Refining a nanobody against a Solanum germin-like protein

On a germin-like protein from Solanum, several strands present a patch of aromatic and aliphatic side chains, bordered by loops that carry prolines and a few polar residues. This is the surface covered by our binder, a nanobody of 112 residues.

The target sequence: MLTTYRAQHSGISLVQIDYAPYGLNPPHTHPRGTEVLTVLEGTLYVGFVLSNPGPNMKNKLFTKILHPGDVFVFPIGLIHFQFNVGKTKAVAFLWT

The starting nanobody: EVQLVESGGGLVQAGGSLRLSCVASGIIDPDSMMAWYRQPPGNERDWVATILKEIKSYADSVKGRFTVSRDNAKNTLYLQMNSLEPEDTATYYCWDMSEDIWGQGTLVTVSS

A model of the two together, with the target as the first chain:
């Protein structure tokens, strides 16, 4: 389960996201601008998918486990996710 | 080229159960996240459940009633649906994140 709190100032959008244990922000189908995520509390498993159209091609999945203070960038237009794989709440901020 | 094919949908009375299957025609990365989504008639596609290795996550509306599981040896993703309600009526889709592919869907209709 996700709980979001949104604030906007000077054209920058800031969203606080609280991830319940095993909470998932499912992969999004909407185009988004570049997003920057920083973890304040807990751990998040995050990632995005890069399309690879060449011969013999599978897409490439980039993932990382983030701890408090870590920052991750989600490139514009890519499928991405954030997943709390732990038993405790996680908290992150997302800037757009 | 990998394809996903869902099956197991049908008409069921409220309170009943169904088990959906999603078979992949080729190799799916075992570290890929796979998920079930559903699209109720006239509405947008909603997330239902996700599995990453042994870790499972569910939408609040299905928690405790639905169970996702994955058998990598059979290249198959399952959704066990118990205590079905009319609000569960939808076309159910299987999705693989690493290849960004969807199945064509299987219709579940839950009658009162």
């Amino acid at each position: 389960m996700l709980t979001t709190y949104r604030a906007q100032h000077s054209g920058i959008s800031l969203v606080q996201i609280d991830y319940a244990p095993y909470g998932l922000n499912p992969p999004h189908t909407h185009p988004r601008g570049t997003e920057v995520l920083t973890v304040l509390e807990g751990t998040l498993y995050v990632g995005f998918v890069l399309s690879n159209p060449g011969p013999n091609m599978k897409n490439k999945l980039f993932t990382k486990i983030l701890h408090p203070g870590d920052v991750f960038v989600f490139p514009i237009g890519l499928i991405h996710f954030q997943f709390n794989v732990g038993k405790t709440k996680a908290v992150a901020f997302l800037w757009t | 080229e990998v394809q996903l094919v869902e099956s197991g949908g049908g008409l069921v009375q409220a309170g009943g159960s169904l088990r959906l299957s999603c078979v992949a025609s080729g190799i799916i990365d075992p570290d890929s996240m796979m998920a079930w989504y559903r699209q109720p008639p006239g509405n947008e596609r909603d997330w239902v459940a996700t599995i990453l290795k042994e870790i499972k996550s569910y939408a609040d509306s299905v928690k405790g009633r639905f169970t996702v599981s994955r058998d990598n040896a059979k290249n198959t993703l399952y959704l066990q649906m118990n205590s079905l309600e009319p609000e569960d009526t939808a076309t159910y889709y299987c999705w693989d994140m690493s290849e960004d592919i969807w199945g064509q869907g299987t219709l579940v209709t839950v009658s009162s």

The structures and binding effects described here may be plausible, but all are computed predictions and none is measured. Residues are numbered sequentially along each chain, without a standard antibody scheme. Each step makes one or two substitutions in the incumbent, the best design so far.

At the outset, the binder's M33 in CDR1, W47 in the framework and T50 in CDR2 gather around target L24. Further along CDR2, L52, I55 and S57 lie against target F83. In CDR3, W95, M97 and D100 cover hydrophobic residues including target P27, I79 and F81, while S98 and E99 meet the target loop holding K58 and N59.

The first step is M97E with D100F, which may render the binder less potent at binding the target than the starting design. Binder M97 rests on target V49, L61 and F81, and D100 on target I79. The variant cannot be placed reliably, so its contacts are unknown. Burying a charged glutamate among hydrophobic side chains is a likely cost, though the bulky phenylalanine could contribute too.

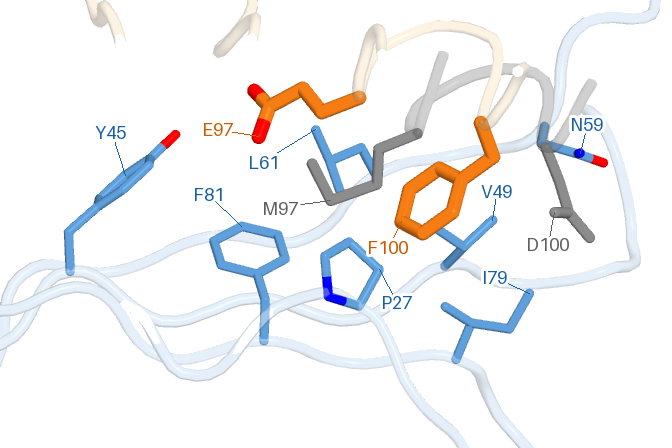
M97E and D100F near target V49, L61, I79 and F81, with old side chains in gray, new ones in orange and target residues in blue. These views use one predicted model apiece and draw its polar contacts as dashes; the text follows the consensus of the predictions, so the two can differ.

With D31G and S98N, predicted binding comes out about equal to the incumbent's. Binder position 31 only grazes target L61 as either aspartate or glycine. Position 98 keeps its hydrogen bond to target N59, as one might expect of a bond made through the backbone. Binder S57 gains contact with target L24, and M97 with target P27, without evident benefit. The starting design stays.

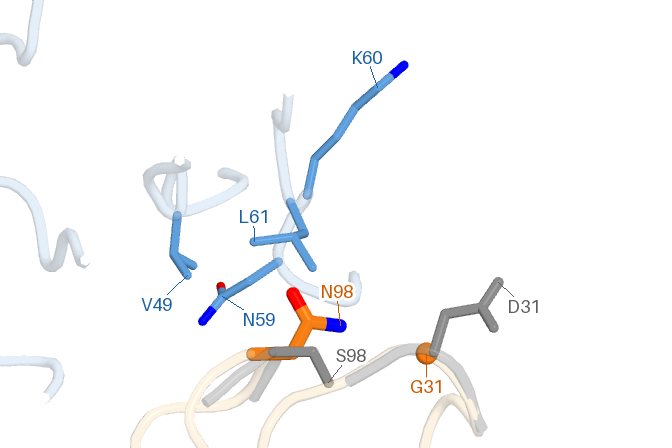
S98N and D31G beside target V49, N59, K60 and L61.

The computed effect of I55E and S57H on binding is negative. In the incumbent, I55 lies on target F83 and V85, while S57 touches F83 and hydrogen-bonds to the backbone of target Y22. No dependable arrangement emerges for the variant. Glutamate puts charge on a nonpolar surface and histidine may be too large for the serine's place, but their effects cannot be separated here.

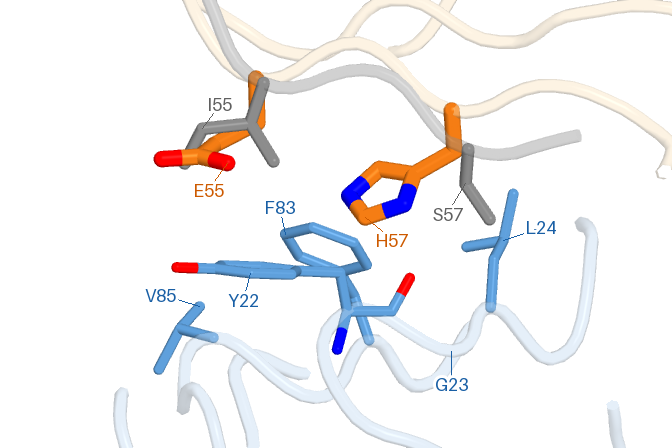
S57H and I55E with target Y22, L24, F83 and V85.

Given K56A and M97A, modelled binding drops. Binder K56 has only a glancing contact with target Y22, whereas M97 sits against target V49, L61 and F81. The variant's position on the target is uncertain. Losing the long methionine side chain seems the likelier cause, since alanine would leave much of that hydrophobic surface uncovered.

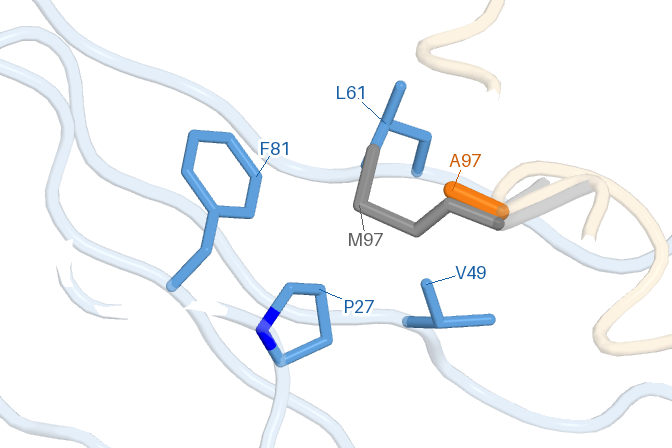
M97A, overlaid on the earlier design's pose, among target P27, V49, L61 and F81.

Next come I55Y and S98T, and their predicted consequence for complex formation is a gain. Binder Y55 keeps the contacts with target F83 and V85, and its longer, aromatic side chain also reaches target Y45. T98 retains the backbone hydrogen bond to target N59 and now nestles against that residue as well. Nearby, binder E99 picks up target N59 and M97 picks up target P27. Either substitution could be helping, and both pass into the new incumbent.

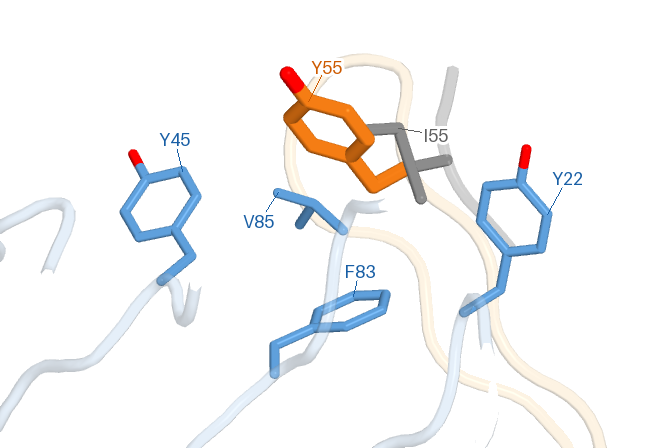
I55Y with target Y22, Y45, F83 and V85.

M33F with T50E may make the binder far less potent at binding than this incumbent. Binder M33 spans target L24, P27 and F81, and T50 also leans on L24. After the change, the model finds no convincing way to seat the nanobody. A rigid ring may fit poorly where methionine can bend, and glutamate brings both length and charge up against a leucine.

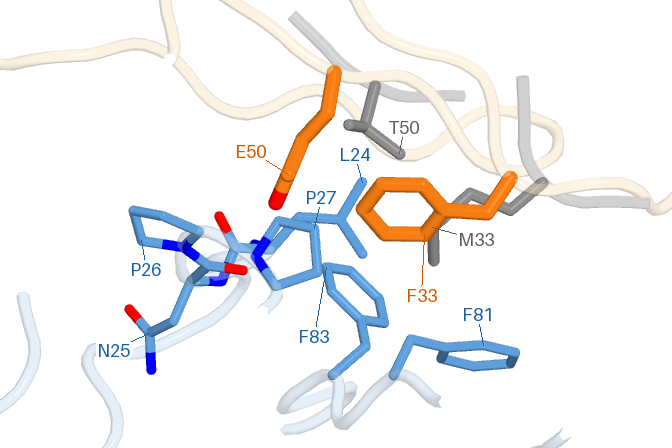
M33F and T50E near target L24, P26, P27 and F81.

With S32T and M97L, binding is predicted to come out stronger. Binder position 32 just brushes target L61 before and after. In the incumbent, M97 contacts target P27, V49, I79 and F81, and leucine meets the same residues. Elsewhere, binder M33 loses target L24 and W47 loses target P26, so the contacts do not explain the improvement. Perhaps the less flexible leucine covers the patch at a lower cost in freedom of movement. Both substitutions are carried forward.

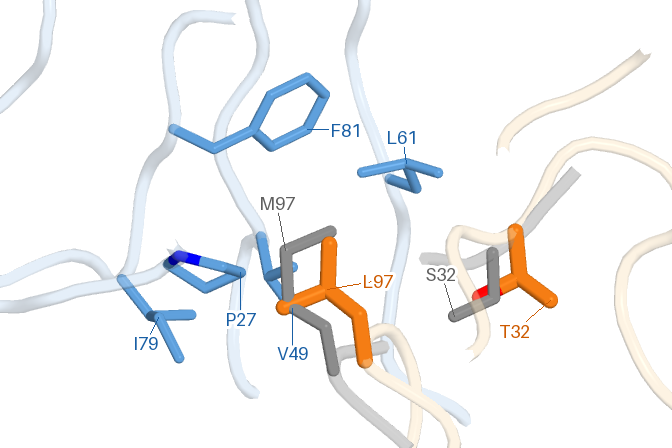
M97L and S32T with target P27, V49, L61, I79 and F81.

The expected effect of I27Y and L52V on binding is negative. Binder I27 by now only skims target K58, and tyrosine there finds no lasting partner. L52 touches target Y45, F81 and F83, but the shorter valine falls short of F81. That lost reach may account for the decline, which comes even though binder M33 regains target L24.

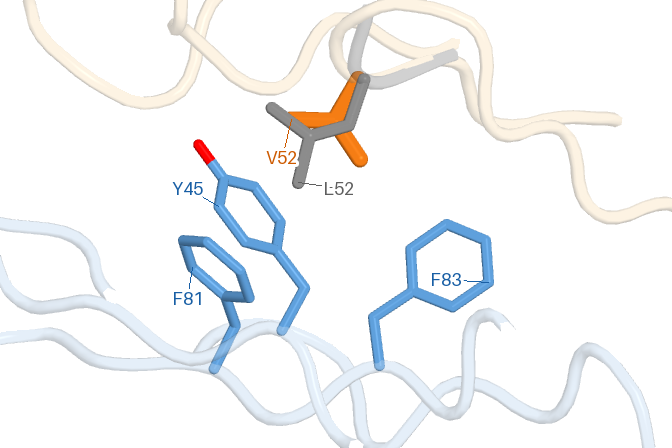
L52V facing target Y45, F81 and F83.

Given Y55F and S57K, predicted binding drops sharply. Without the hydroxyl, binder F55 stays on target F83 and V85 but loses Y45. K57 gives up both the serine's hydrogen bond to target Y22 and its contact with F83, and merely grazes target P21 and Y22. Binder W47 also comes off target L24. A long, charged lysine probably cannot stand in for a small hydroxyl held close to the backbone, although both substitutions may share the cost.

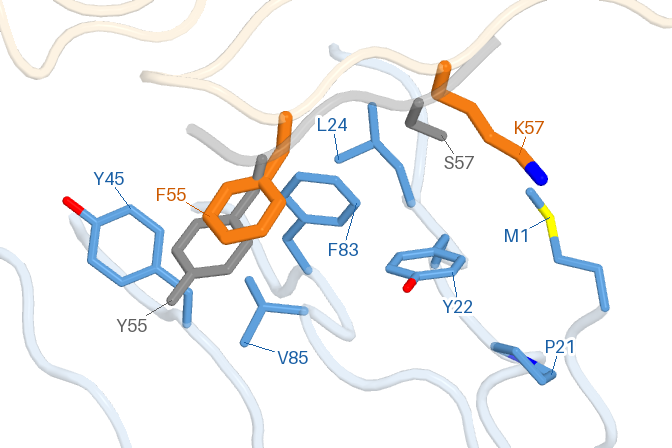
Y55F and S57K near target P21, Y22, Y45, F83 and V85.

For T32R and T98S, the modelled consequence for complex formation is a large loss. Binder R32 has no stable contact to replace the threonine's light touch on target L61. S98 keeps the backbone hydrogen bond to target N59 but no longer presses against it, and neighbouring E99 loses both its packing on N59 and its hydrogen bond to that residue's backbone. New contacts from binder M33 to target L24 and D100 to target I79 do not compensate. The T98 methyl group may help seat this stretch of CDR3, but the arginine could be harmful in its own right.

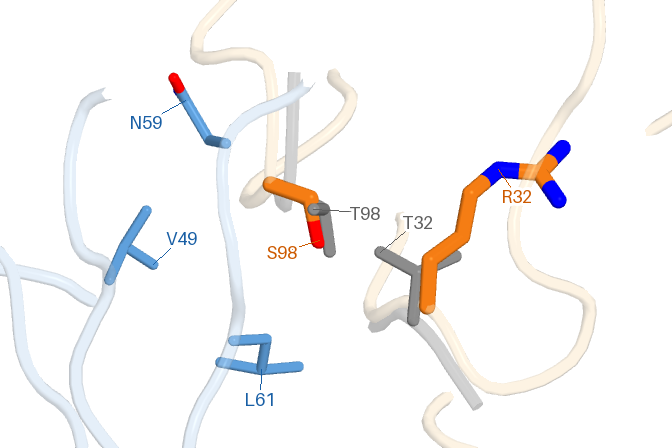
T98S and T32R beside target V49, N59 and L61.

L52I is predicted to leave the binder about as potent at binding as the incumbent. Isoleucine touches target Y45, F81 and F83 just as leucine does, suggesting that this aromatic cluster tolerates different branching in a hydrophobic side chain of the same size. The incumbent keeps L52.

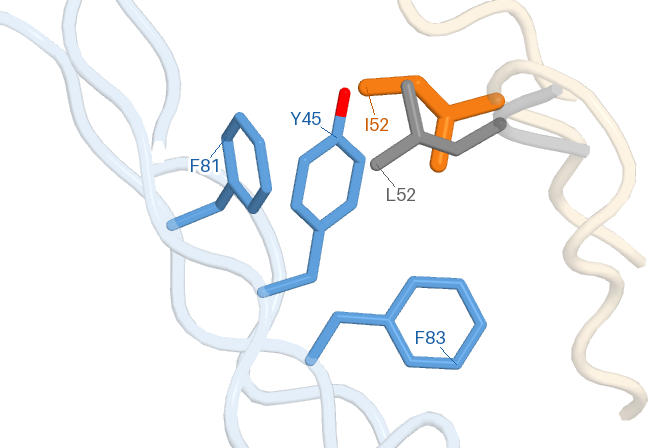
L52I against target Y45, F81 and F83.

With Y55K, computed binding comes out weaker. The lysine still lies along target F83 and V85, presumably using its hydrocarbon stem, but the contact with target Y45 is gone. As a lone substitution, this points to the value of the binder's tyrosine, whose broad ring seems better suited to aromatic neighbours than a flexible, charged chain.

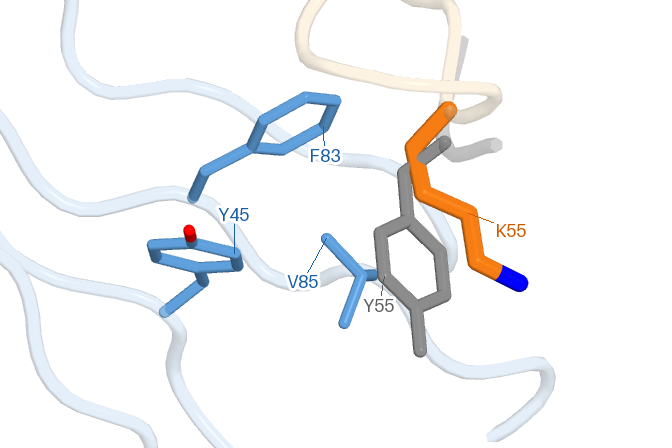
Y55K beside target Y45, F83 and V85.

The predicted effect of T50D on binding is strongly negative. Binder T50 rests on target L24, and with aspartate the complex has no trustworthy arrangement. The two side chains are similar in size, so charge is the likely problem: a carboxylate would have to shed water beside a leucine that offers nothing in return. The earlier pair containing T50E fits this reading.

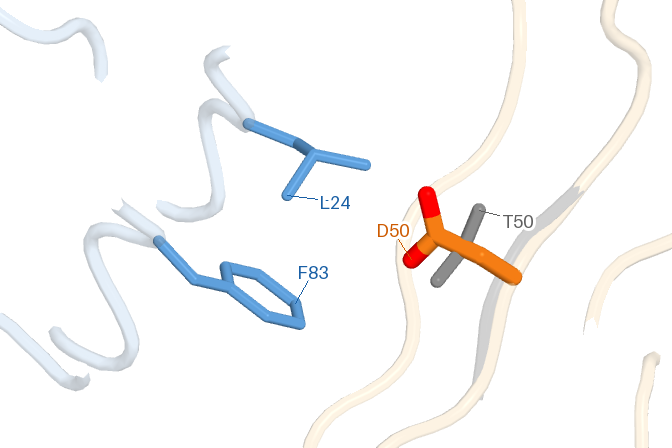
T50D, overlaid on the earlier design's pose, near target L24 and F83.

Given L52A and S57Y, modelled binding falls steeply. Binder A52 still touches target Y45 and F83 but, like valine, misses F81. Y57 lies against target Y22 and F83 without the serine's hydrogen bond to the Y22 backbone. The added aromatic surface apparently cannot make up for these losses, though their shares are unknown.

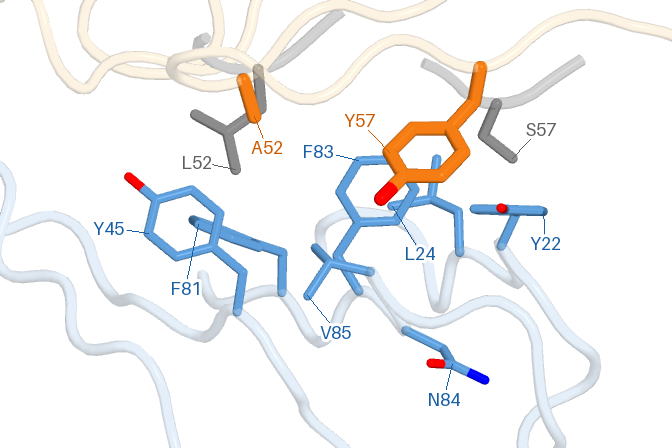
S57Y and L52A with target Y22, Y45, F81 and F83.

For D29E, the prediction is essentially no difference in complex formation. Either side chain at this CDR1 position makes only faint contact with target L61. Keeping the charge and adding a methylene at the rim of the interface appears to matter little, and the incumbent stands.

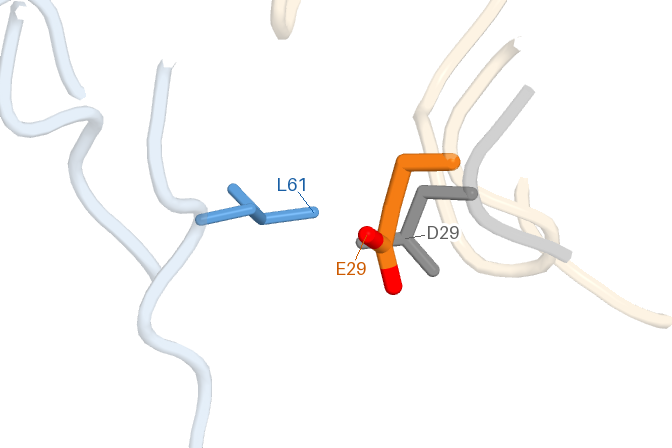
D29E next to target L61.

Y55I with K56Y may render the binder less potent at binding the target. Binder I55 touches target Y22, F83 and V85 but loses Y45. K56 only brushes target Y22 and F83, and the tyrosine replacing it makes no consistent contact, so a ring one position along does not appear to replace the ring at 55. Binder M33 recovers target L24, but that is not enough.

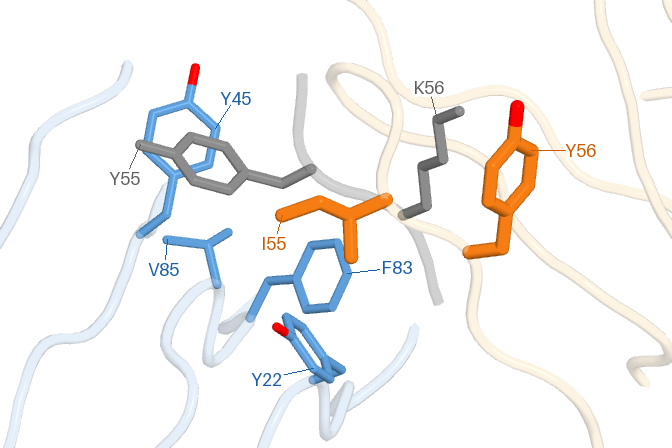
Y55I and K56Y near target Y22, Y45, F83 and V85.

With Y55I alone, predicted binding comes out weaker than the incumbent's. Isoleucine holds target F83 and V85 and again lacks Y45, while binder M33 gains target L24 and D100 gains target I79. This reversal isolates position 55: tyrosine is preferred over the starting residue in this background, plausibly because it reaches target Y45.

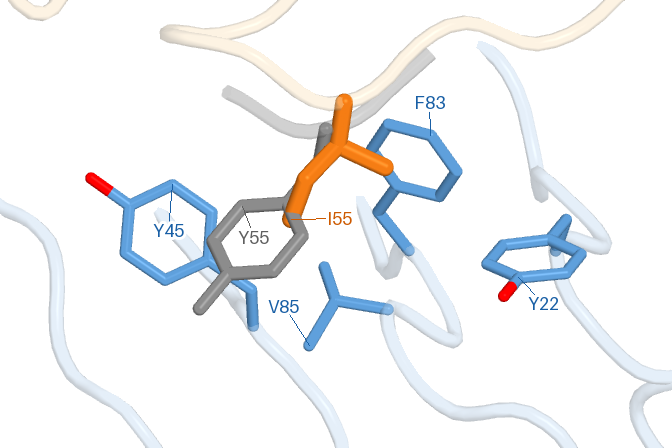
Y55I with target Y22, Y45, F83 and V85.

The computed effect of T50S on binding is positive. Serine itself only grazes target L24, where threonine sits against it, but binder M33 and S57 now both contact L24, and W47 regains target P26. Removing a methyl group may let the surrounding side chains close around the target's leucine, without introducing the charge of aspartate or glutamate. The substitution is kept.

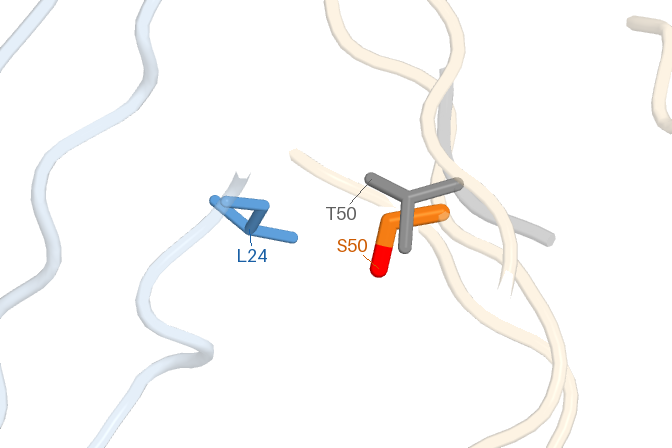
T50S beside target L24.

The best design overall therefore carries S32T, T50S, I55Y, M97L and S98T. It is predicted to bind far better than the starting nanobody, with moderate confidence in the modelled interface.

The final sequence: EVQLVESGGGLVQAGGSLRLSCVASGIIDPDTMMAWYRQPPGNERDWVASILKEYKSYADSVKGRFTVSRDNAKNTLYLQMNSLEPEDTATYYCWDLTEDIWGQGTLVTVSS

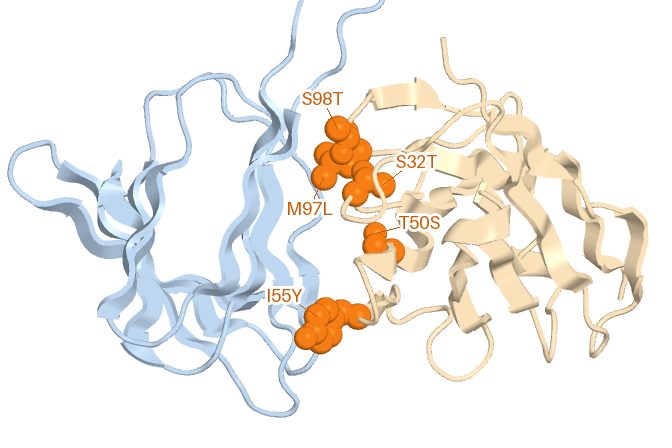
The whole final complex, with the target in pale blue, the binder in pale orange and the side chains that differ from the start as orange spheres.

What the predictions favor against this target is well-fitted hydrophobic cover, with hydrogen bonds at its edges. Around target Y45, F81, F83 and V85, they prefer tyrosine at binder position 55 and leucine or isoleucine at 52. Around target L24, they prefer a small, uncharged serine at binder position 50, alongside M33 and W47. Binder W95 and L97 cover target P27 and I79, with L97 extending to V49 and F81. The hydrogen bonds run from binder S57 to the backbone of target Y22, and from T98 and E99 to target N59. Support for M33, S57, L97 and T98 comes only from paired substitutions, and W47, W95 and E99 are never varied.

The clearest things to avoid, by these predictions, are an acidic side chain at binder position 50 and replacements at 55 that lose target Y45. The paired steps also caution against charge or truncation at 97, shorter side chains at 52 and bulky ones at 57. Binder positions 29 and 31, at the rim, appear to tolerate the substitutions tried.